Side-chain changes in a nanobody directed at TonB

The target is TonB from Pseudomonadota, a protein that relays energy from the inner membrane to outer-membrane transporters. The site consists of a strand and a neighbouring helix face.

Target sequence: PGPRTPAPPAPATAPAPLTPPSANAGYLHNPAPEYPALAMRRGWEGTVLLRVHVLASGSPSEIQVQKSSGREALDQAAVKAVKRWSFVPAKRGDKAEDGWVSVPIDFKLN

Starting nanobody: QVQLQESGGGLVQAGGSLRLSCAASGSSISGLDAGWYRQAPGKQREFVAISDIGIKVYAGSVKGRFTISRDNAKNTVYLQMNSLEPEDTAVYYCNVERGDIDYWGQGTQVTVSA

Co-folded model of the target and the binder:
């Protein structure tokens, strides 16, 4: 028998799908925003929709208030909390990348 | 102990640009949250932008048009405002937060004509 033939190179694979960033993994300790005292007294509720640029490291680098709750106190409470959050970064296959994610923050009184 | 002086406001036509500056004195603002708010007549003051270490935050109404930056050597915070619209007309205030204390400038008027 002759010398062993090298294995052929693996075929080019299709690009791995992109997974967006997430704040939802259970090992992340992302505390909810503090409900502002003025908003609590006035009965203000609402949803702030934030658009967050997440680095491959999982840290946020930019936050945009994509949709205001209509109350600046609620919007700023959401921003103050989320700027200190950690994220699972975007991934292409197993490789972390920068990416954007929308983060809704609900303020509801019980 | 932090004193803030805004400059760079004025009258500009829609589509134009302005750069606001906020010079701080009394203490370094390096490492502090610094930002910009604005108040139009008859409206409540609204958040525009904040610069913190490693992060910038923008109101949705200004995303992609306004950029906050700092020059720590000059102890100064900037707001570059592009693609200005008449709805951007307001008094713009610089803010610096040190601990639990907010410091504010006196404001600079920006007027955007149609």

Residues are numbered sequentially along each chain, without an antibody numbering scheme. All structures and effects on binding are computed estimates, and none has been measured.

Initially, binder Lys56, Tyr58 and Gly60 form backbone hydrogen bonds with the target strand, Ser61 to Val65. On the helix, target Lys83 makes salt bridges with binder Asp33 (CDR1) and Asp52 (CDR2), while framework Phe47 meets target Glu72 and Gln76. Each candidate is made from, and compared with, the baseline, meaning the best design so far.

For the binder carrying V57D, predicted association is strongly disfavored relative to the baseline. Val57 in CDR2 rests against target Ile63 and Val79, and with aspartate no reliable complex emerges. Burying a charge between two hydrophobic side chains is probably too costly.

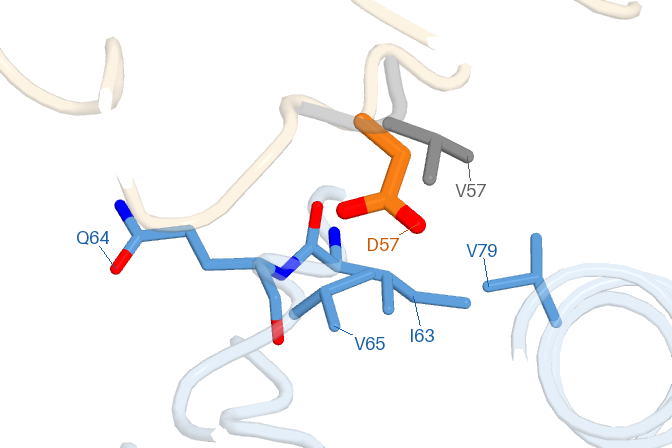
V57D overlaid on the earlier pose near target Ile63 and Val79, with the old side chain gray, the new one orange and target residues blue. The close-ups each come from a single predicted structure, whose polar contacts are dashed; some don't hold up in repeat predictions, and the text doesn't count them.

G54R is predicted to leave binding about as it is. Gly54 in CDR2 only grazes target Pro60 and Ser61. Arginine brings a like charge near target Arg84, and binder Phe47 loses its packing on Gln76, apparently at little net cost. The baseline stands.

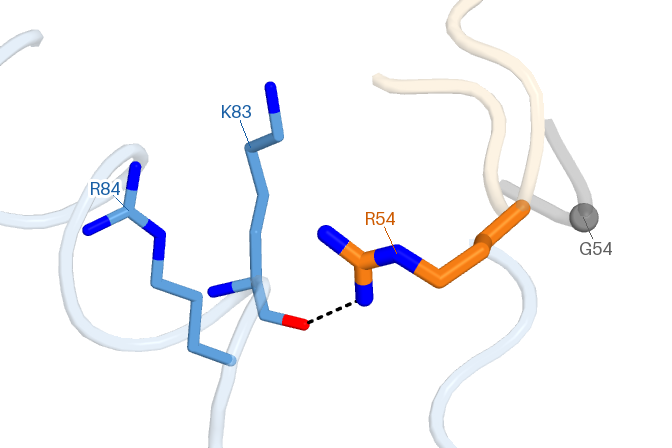
G54R with target Lys83 and Arg84.

The D33W, K56H, Y58K mutant should bind far less avidly than the baseline, and has no dependable pose. It removes the acid facing target Lys83, takes away the ring lying on target Glu62 and alters a second strand-pairing residue. The three effects cannot be separated.

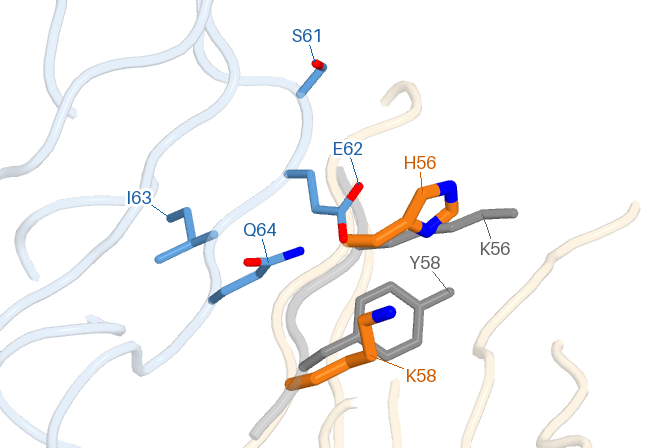
Y58K and K56H along target Ser61 to Gln64.

The expectation is that I55V with D102N strengthens binding, and this candidate becomes the baseline. The shorter Val55 in CDR2 keeps isoleucine's contacts with target Pro60, Ile63 and Lys83 but gives up Ser61. Position 102 in CDR3 has no stable contact before or after, so the contacts do not explain the gain.

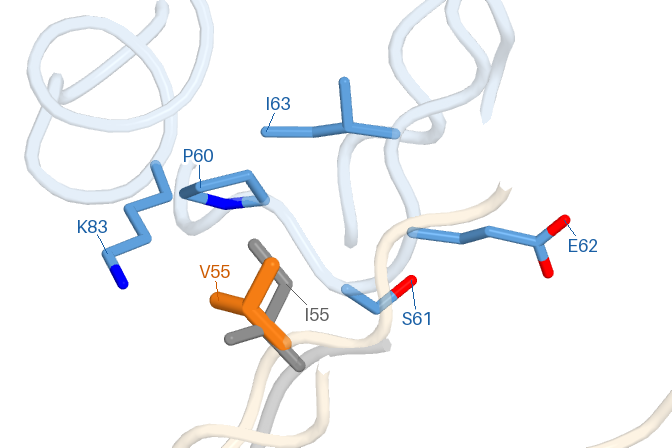
I55V beside target Pro60, Ile63 and Lys83.

With D33W, V55L and Y58Q, modelled association is heavily disfavored, and no convincing pose remains. Tryptophan cannot replace the salt bridge to target Lys83, leucine reshapes the side chain beside target Ile63, and glutamine removes the ring over Glu62. Any of these could be responsible.

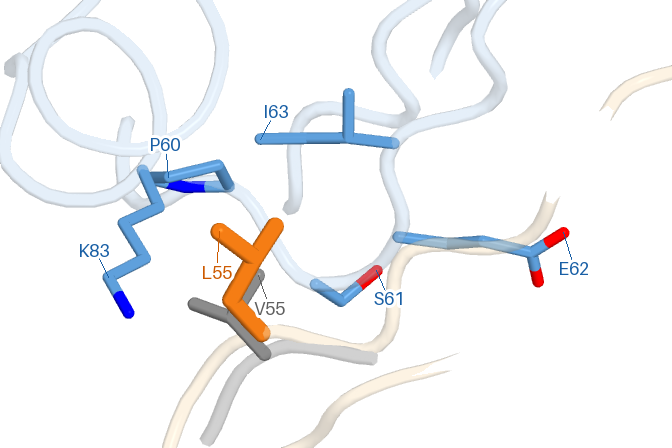
V55L overlaid on the earlier pose near target Pro60, Ile63 and Lys83.

The predicted effect of D52Q with V57M is to weaken binding greatly. The binder loses one charge partner for target Lys83 and puts a longer chain where valine meets target Ile63 and Val79. It can no longer be placed with confidence.

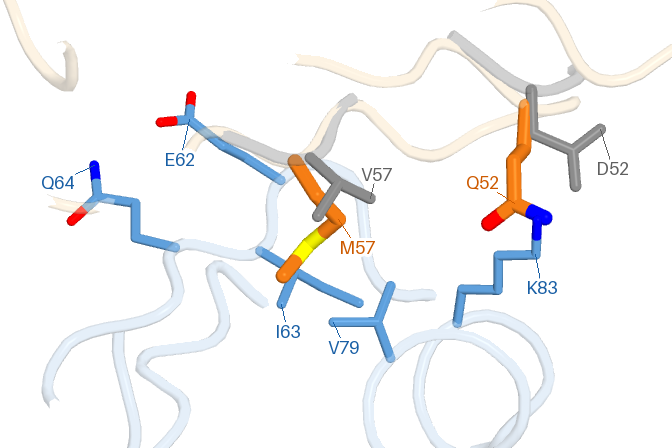
V57M and D52Q overlaid on the earlier pose near target Ile63, Val79 and Lys83.

The D52N, E97S mutant should also bind much less avidly, again without a trustworthy pose. Asparagine keeps aspartate's shape but not its charge beside target Lys83, and serine removes a salt bridge from CDR3 Glu97 to target Lys80. Lost charge pairing is the likely cause, though neither mutation is tested alone.

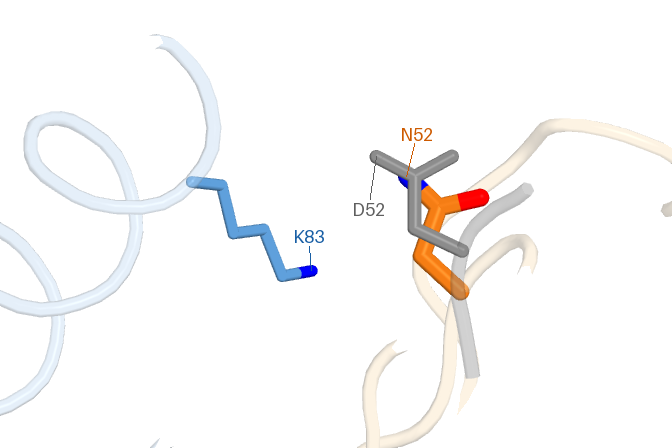
D52N beside target Lys83.

The calculation suggests that I53V with G99D leaves binding essentially unchanged. Neither position, in CDR2 and CDR3 respectively, holds a lasting target contact in either design, which plausibly explains the tolerance. Neither mutation is kept.

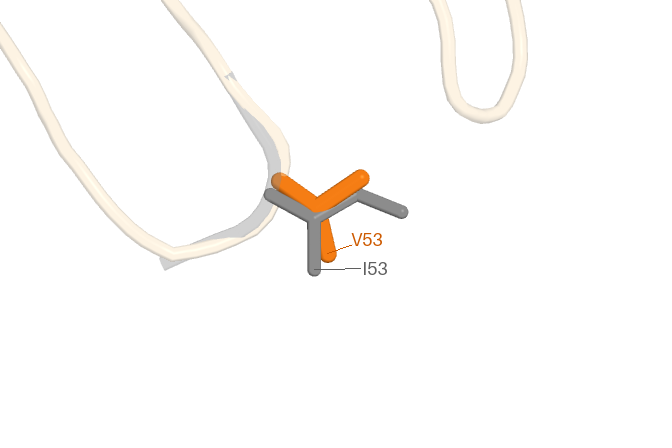
I53V, with no target residue close enough to be drawn.

For the binder carrying D33Y, I50S and V57I, predicted association is sharply disfavored, with no credible complex. An acid facing target Lys83 disappears, CDR2 position 50 shrinks where it brushed target Gln76, and position 57 grows against Ile63 and Val79. Even an extra methyl group may crowd that spot, but the companion mutations leave this uncertain.

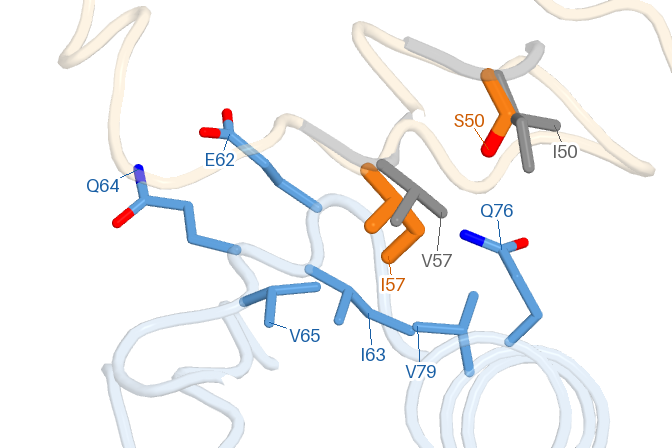
V57I and I50S overlaid on the earlier pose near target Ile63, Gln76 and Val79.

V57Y is predicted to weaken binding severely, and no reliable pose is found. The space against target Ile63 and Val79 seems too small for a ring. Together with V57D, this suggests that position 57 is constrained in both size and polarity.

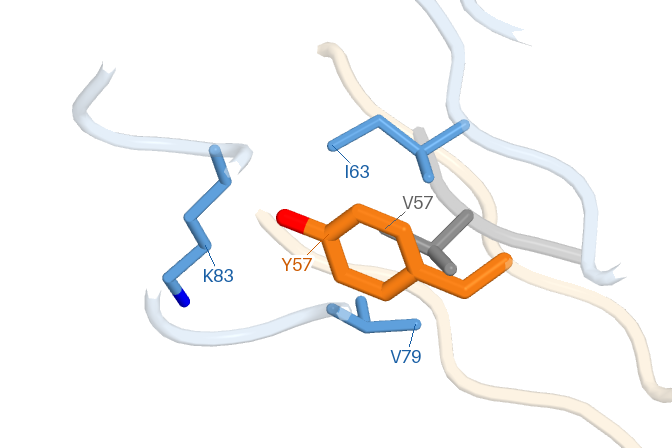
V57Y with target Ile63, Val79 and Lys83.

The A59I mutant should bind much as the baseline does, and is not retained. Alanine and isoleucine alike only skim target Val65, so the added bulk at this CDR2 position apparently finds little to pack against.

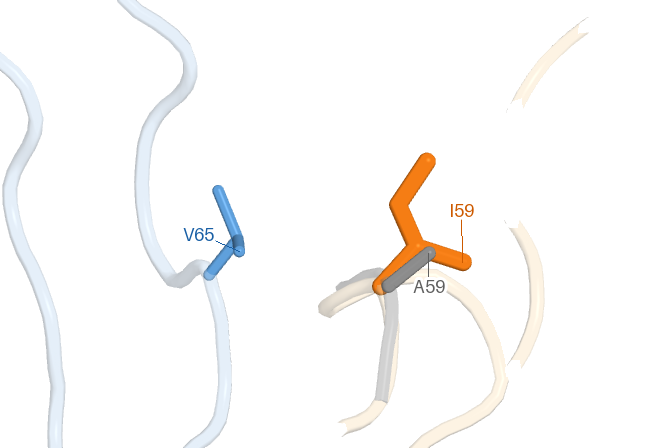
A59I beside target Val65.

D33E is expected to strengthen binding, and it joins the baseline. Glutamate preserves the salt bridge to target Lys83, while binder Phe47 gains packing on target Val65 and binder Val55 on Ser61. The extra methylene may let the charges meet with less strain.

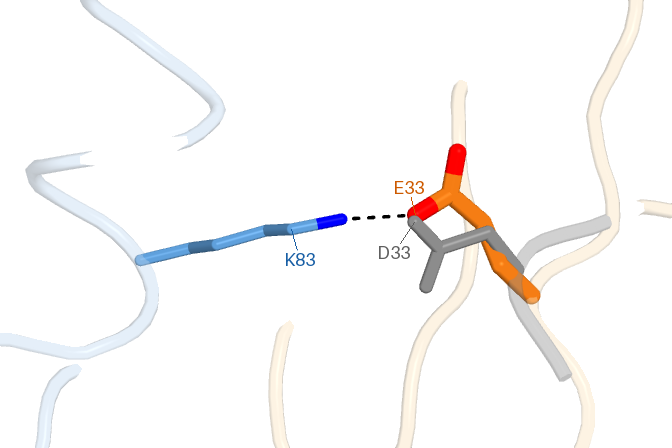
D33E beside target Lys83.

With I53G, computed association is on par with the baseline, which is retained. Neither isoleucine nor glycine engages the target consistently. Binder Val55 slips off target Ser61, suggesting that this contact matters little.

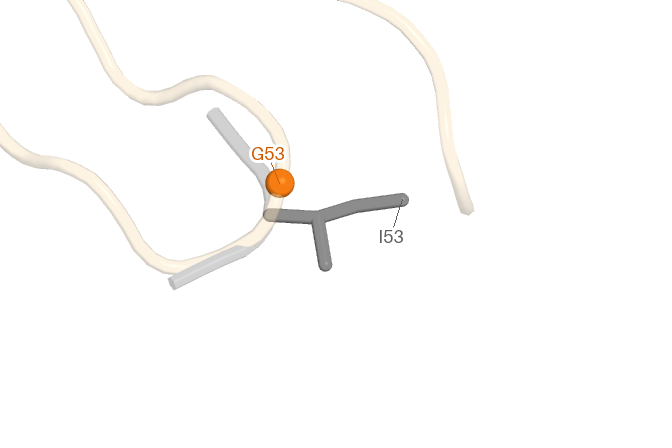
I53G, with no target residue close enough to be drawn.

What Y58R does to predicted binding is weaken it greatly, leaving no dependable pose. Tyr58 lies on target Glu62 while its backbone bonds to Ile63 and Val65. Arginine could in principle keep those bonds and pair with the glutamate, so the result suggests that the ring itself helps seat the strand.

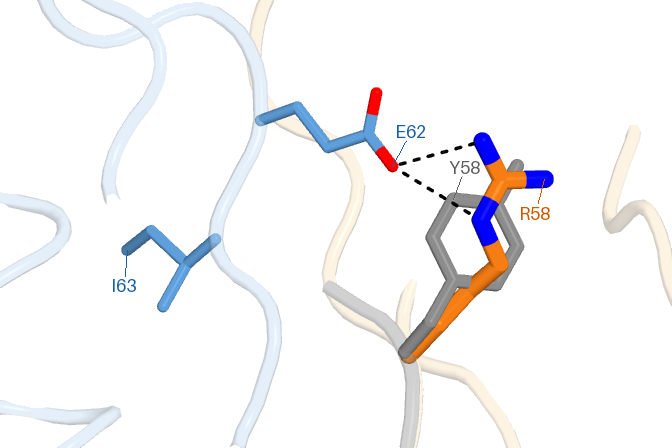
Y58R with target Glu62 and Ile63.

The G54S, V57L, Y58K mutant should bind far less avidly, and its placement is unresolved. Serine alters a marginal contact, leucine enlarges the residue against target Ile63 and Val79, and lysine displaces the ring from Glu62. The earlier single mutations make positions 57 and 58 the likelier culprits.

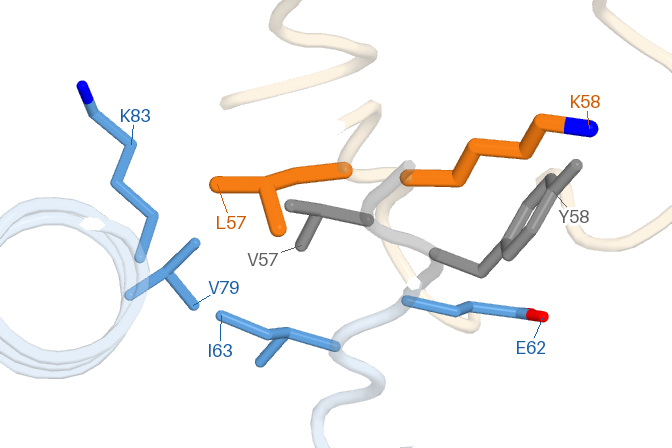
Y58K and V57L with target Glu62, Ile63 and Val79.

The expectation is that I50V with A59K weakens binding. Valine loses isoleucine's faint contact with target Gln76, while lysine, like alanine, scarcely reaches target Val65. These small differences do not show which mutation is costly, and the baseline stands.

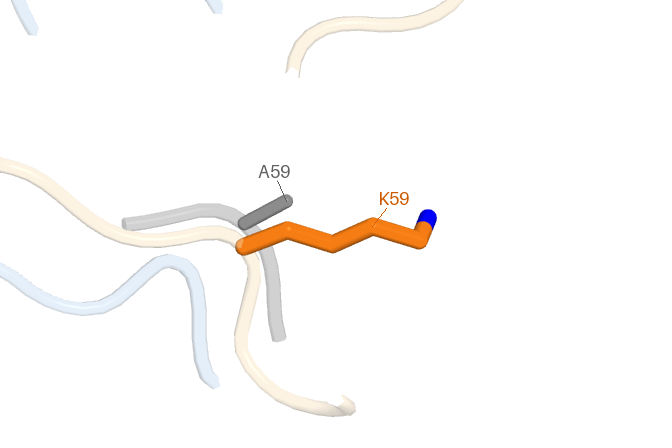
A59K, with no target residue close enough to be drawn.

For the binder carrying I50H, I53G and G54A, predicted association is favored, and all three mutations enter the baseline. His50 turns a glancing contact with target Gln76 into a hydrogen bond. Gly53 stays clear of the target and Ala54 remains marginal, while binder Phe47 and Val55 release target Val65 and Ser61. Since I53G alone is neutral, the new bond is a plausible source of the gain, although Ala54 may contribute.

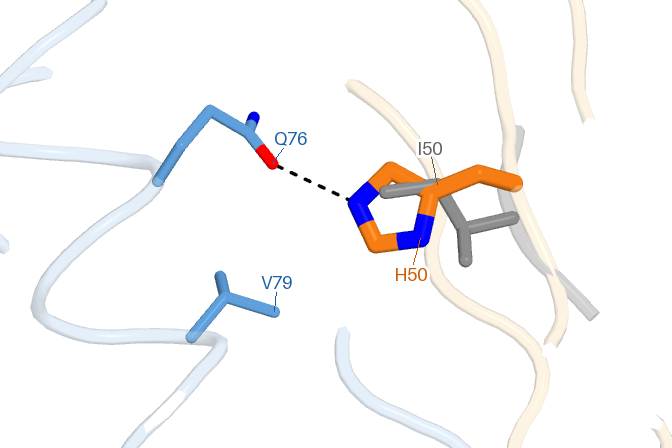
I50H with target Gln76 and Val79.

E33S with V55H is predicted to weaken binding greatly. Serine gives up the salt bridge to target Lys83. His55 bonds to that lysine's backbone and touches Pro60, but loses valine's contact with Ile63. Binder His50 switches from target Gln76 to Lys83, and Phe47 loses its hold on Glu72 and Gln76. The new hydrogen bonds apparently cannot repay these losses.

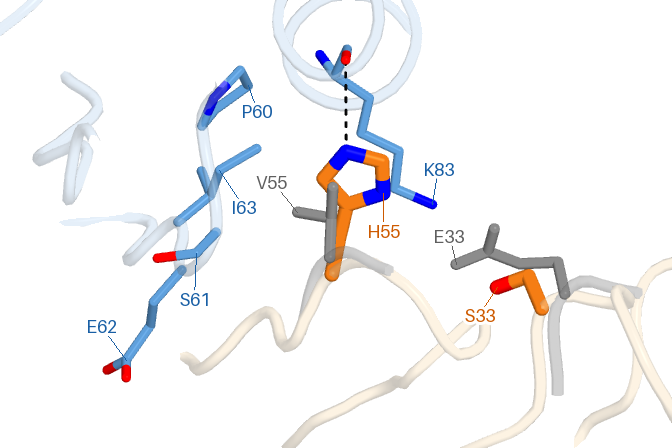
V55H and E33S with target Pro60, Ile63 and Lys83.

The best design overall carries D33E, I50H, I53G, G54A, I55V and D102N. It is predicted to bind far better than the starting nanobody, with a confidently modelled interface.

Final sequence: QVQLQESGGGLVQAGGSLRLSCAASGSSISGLEAGWYRQAPGKQREFVAHSDGAVKVYAGSVKGRFTISRDNAKNTVYLQMNSLEPEDTAVYYCNVERGDINYWGQGTQVTVSA

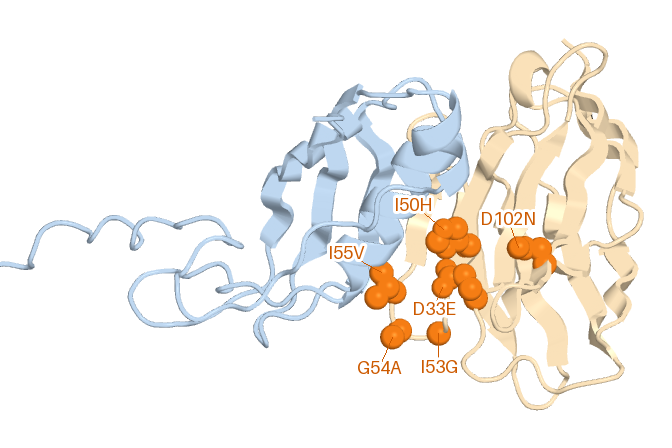
The whole final complex, with the target pale blue, the binder pale orange and side chains that differ from the start as orange spheres.

Against this target, the predictions favor a binder whose residues 56, 58 and 60 pair by their backbones with the exposed strand. Two side chains appear central there: valine at binder position 57, fitted against target Ile63 and Val79, and tyrosine at 58, lying on Glu62. On the helix they favor two acids for target Lys83, glutamate at 33 and aspartate at 52, with Phe47 against target Glu72 and Gln76. Valine at 55 and a histidine at 50 that bonds to Gln76 also feature, although each arrives with other mutations. Binder positions 53, 54 and 59 are more permissive.

The predictions argue against charge or bulk at position 57 and against trading the ring at 58 for a basic side chain. They also discourage removing either acid that faces Lys83, since every candidate that does so fares far worse, albeit always with other changes present.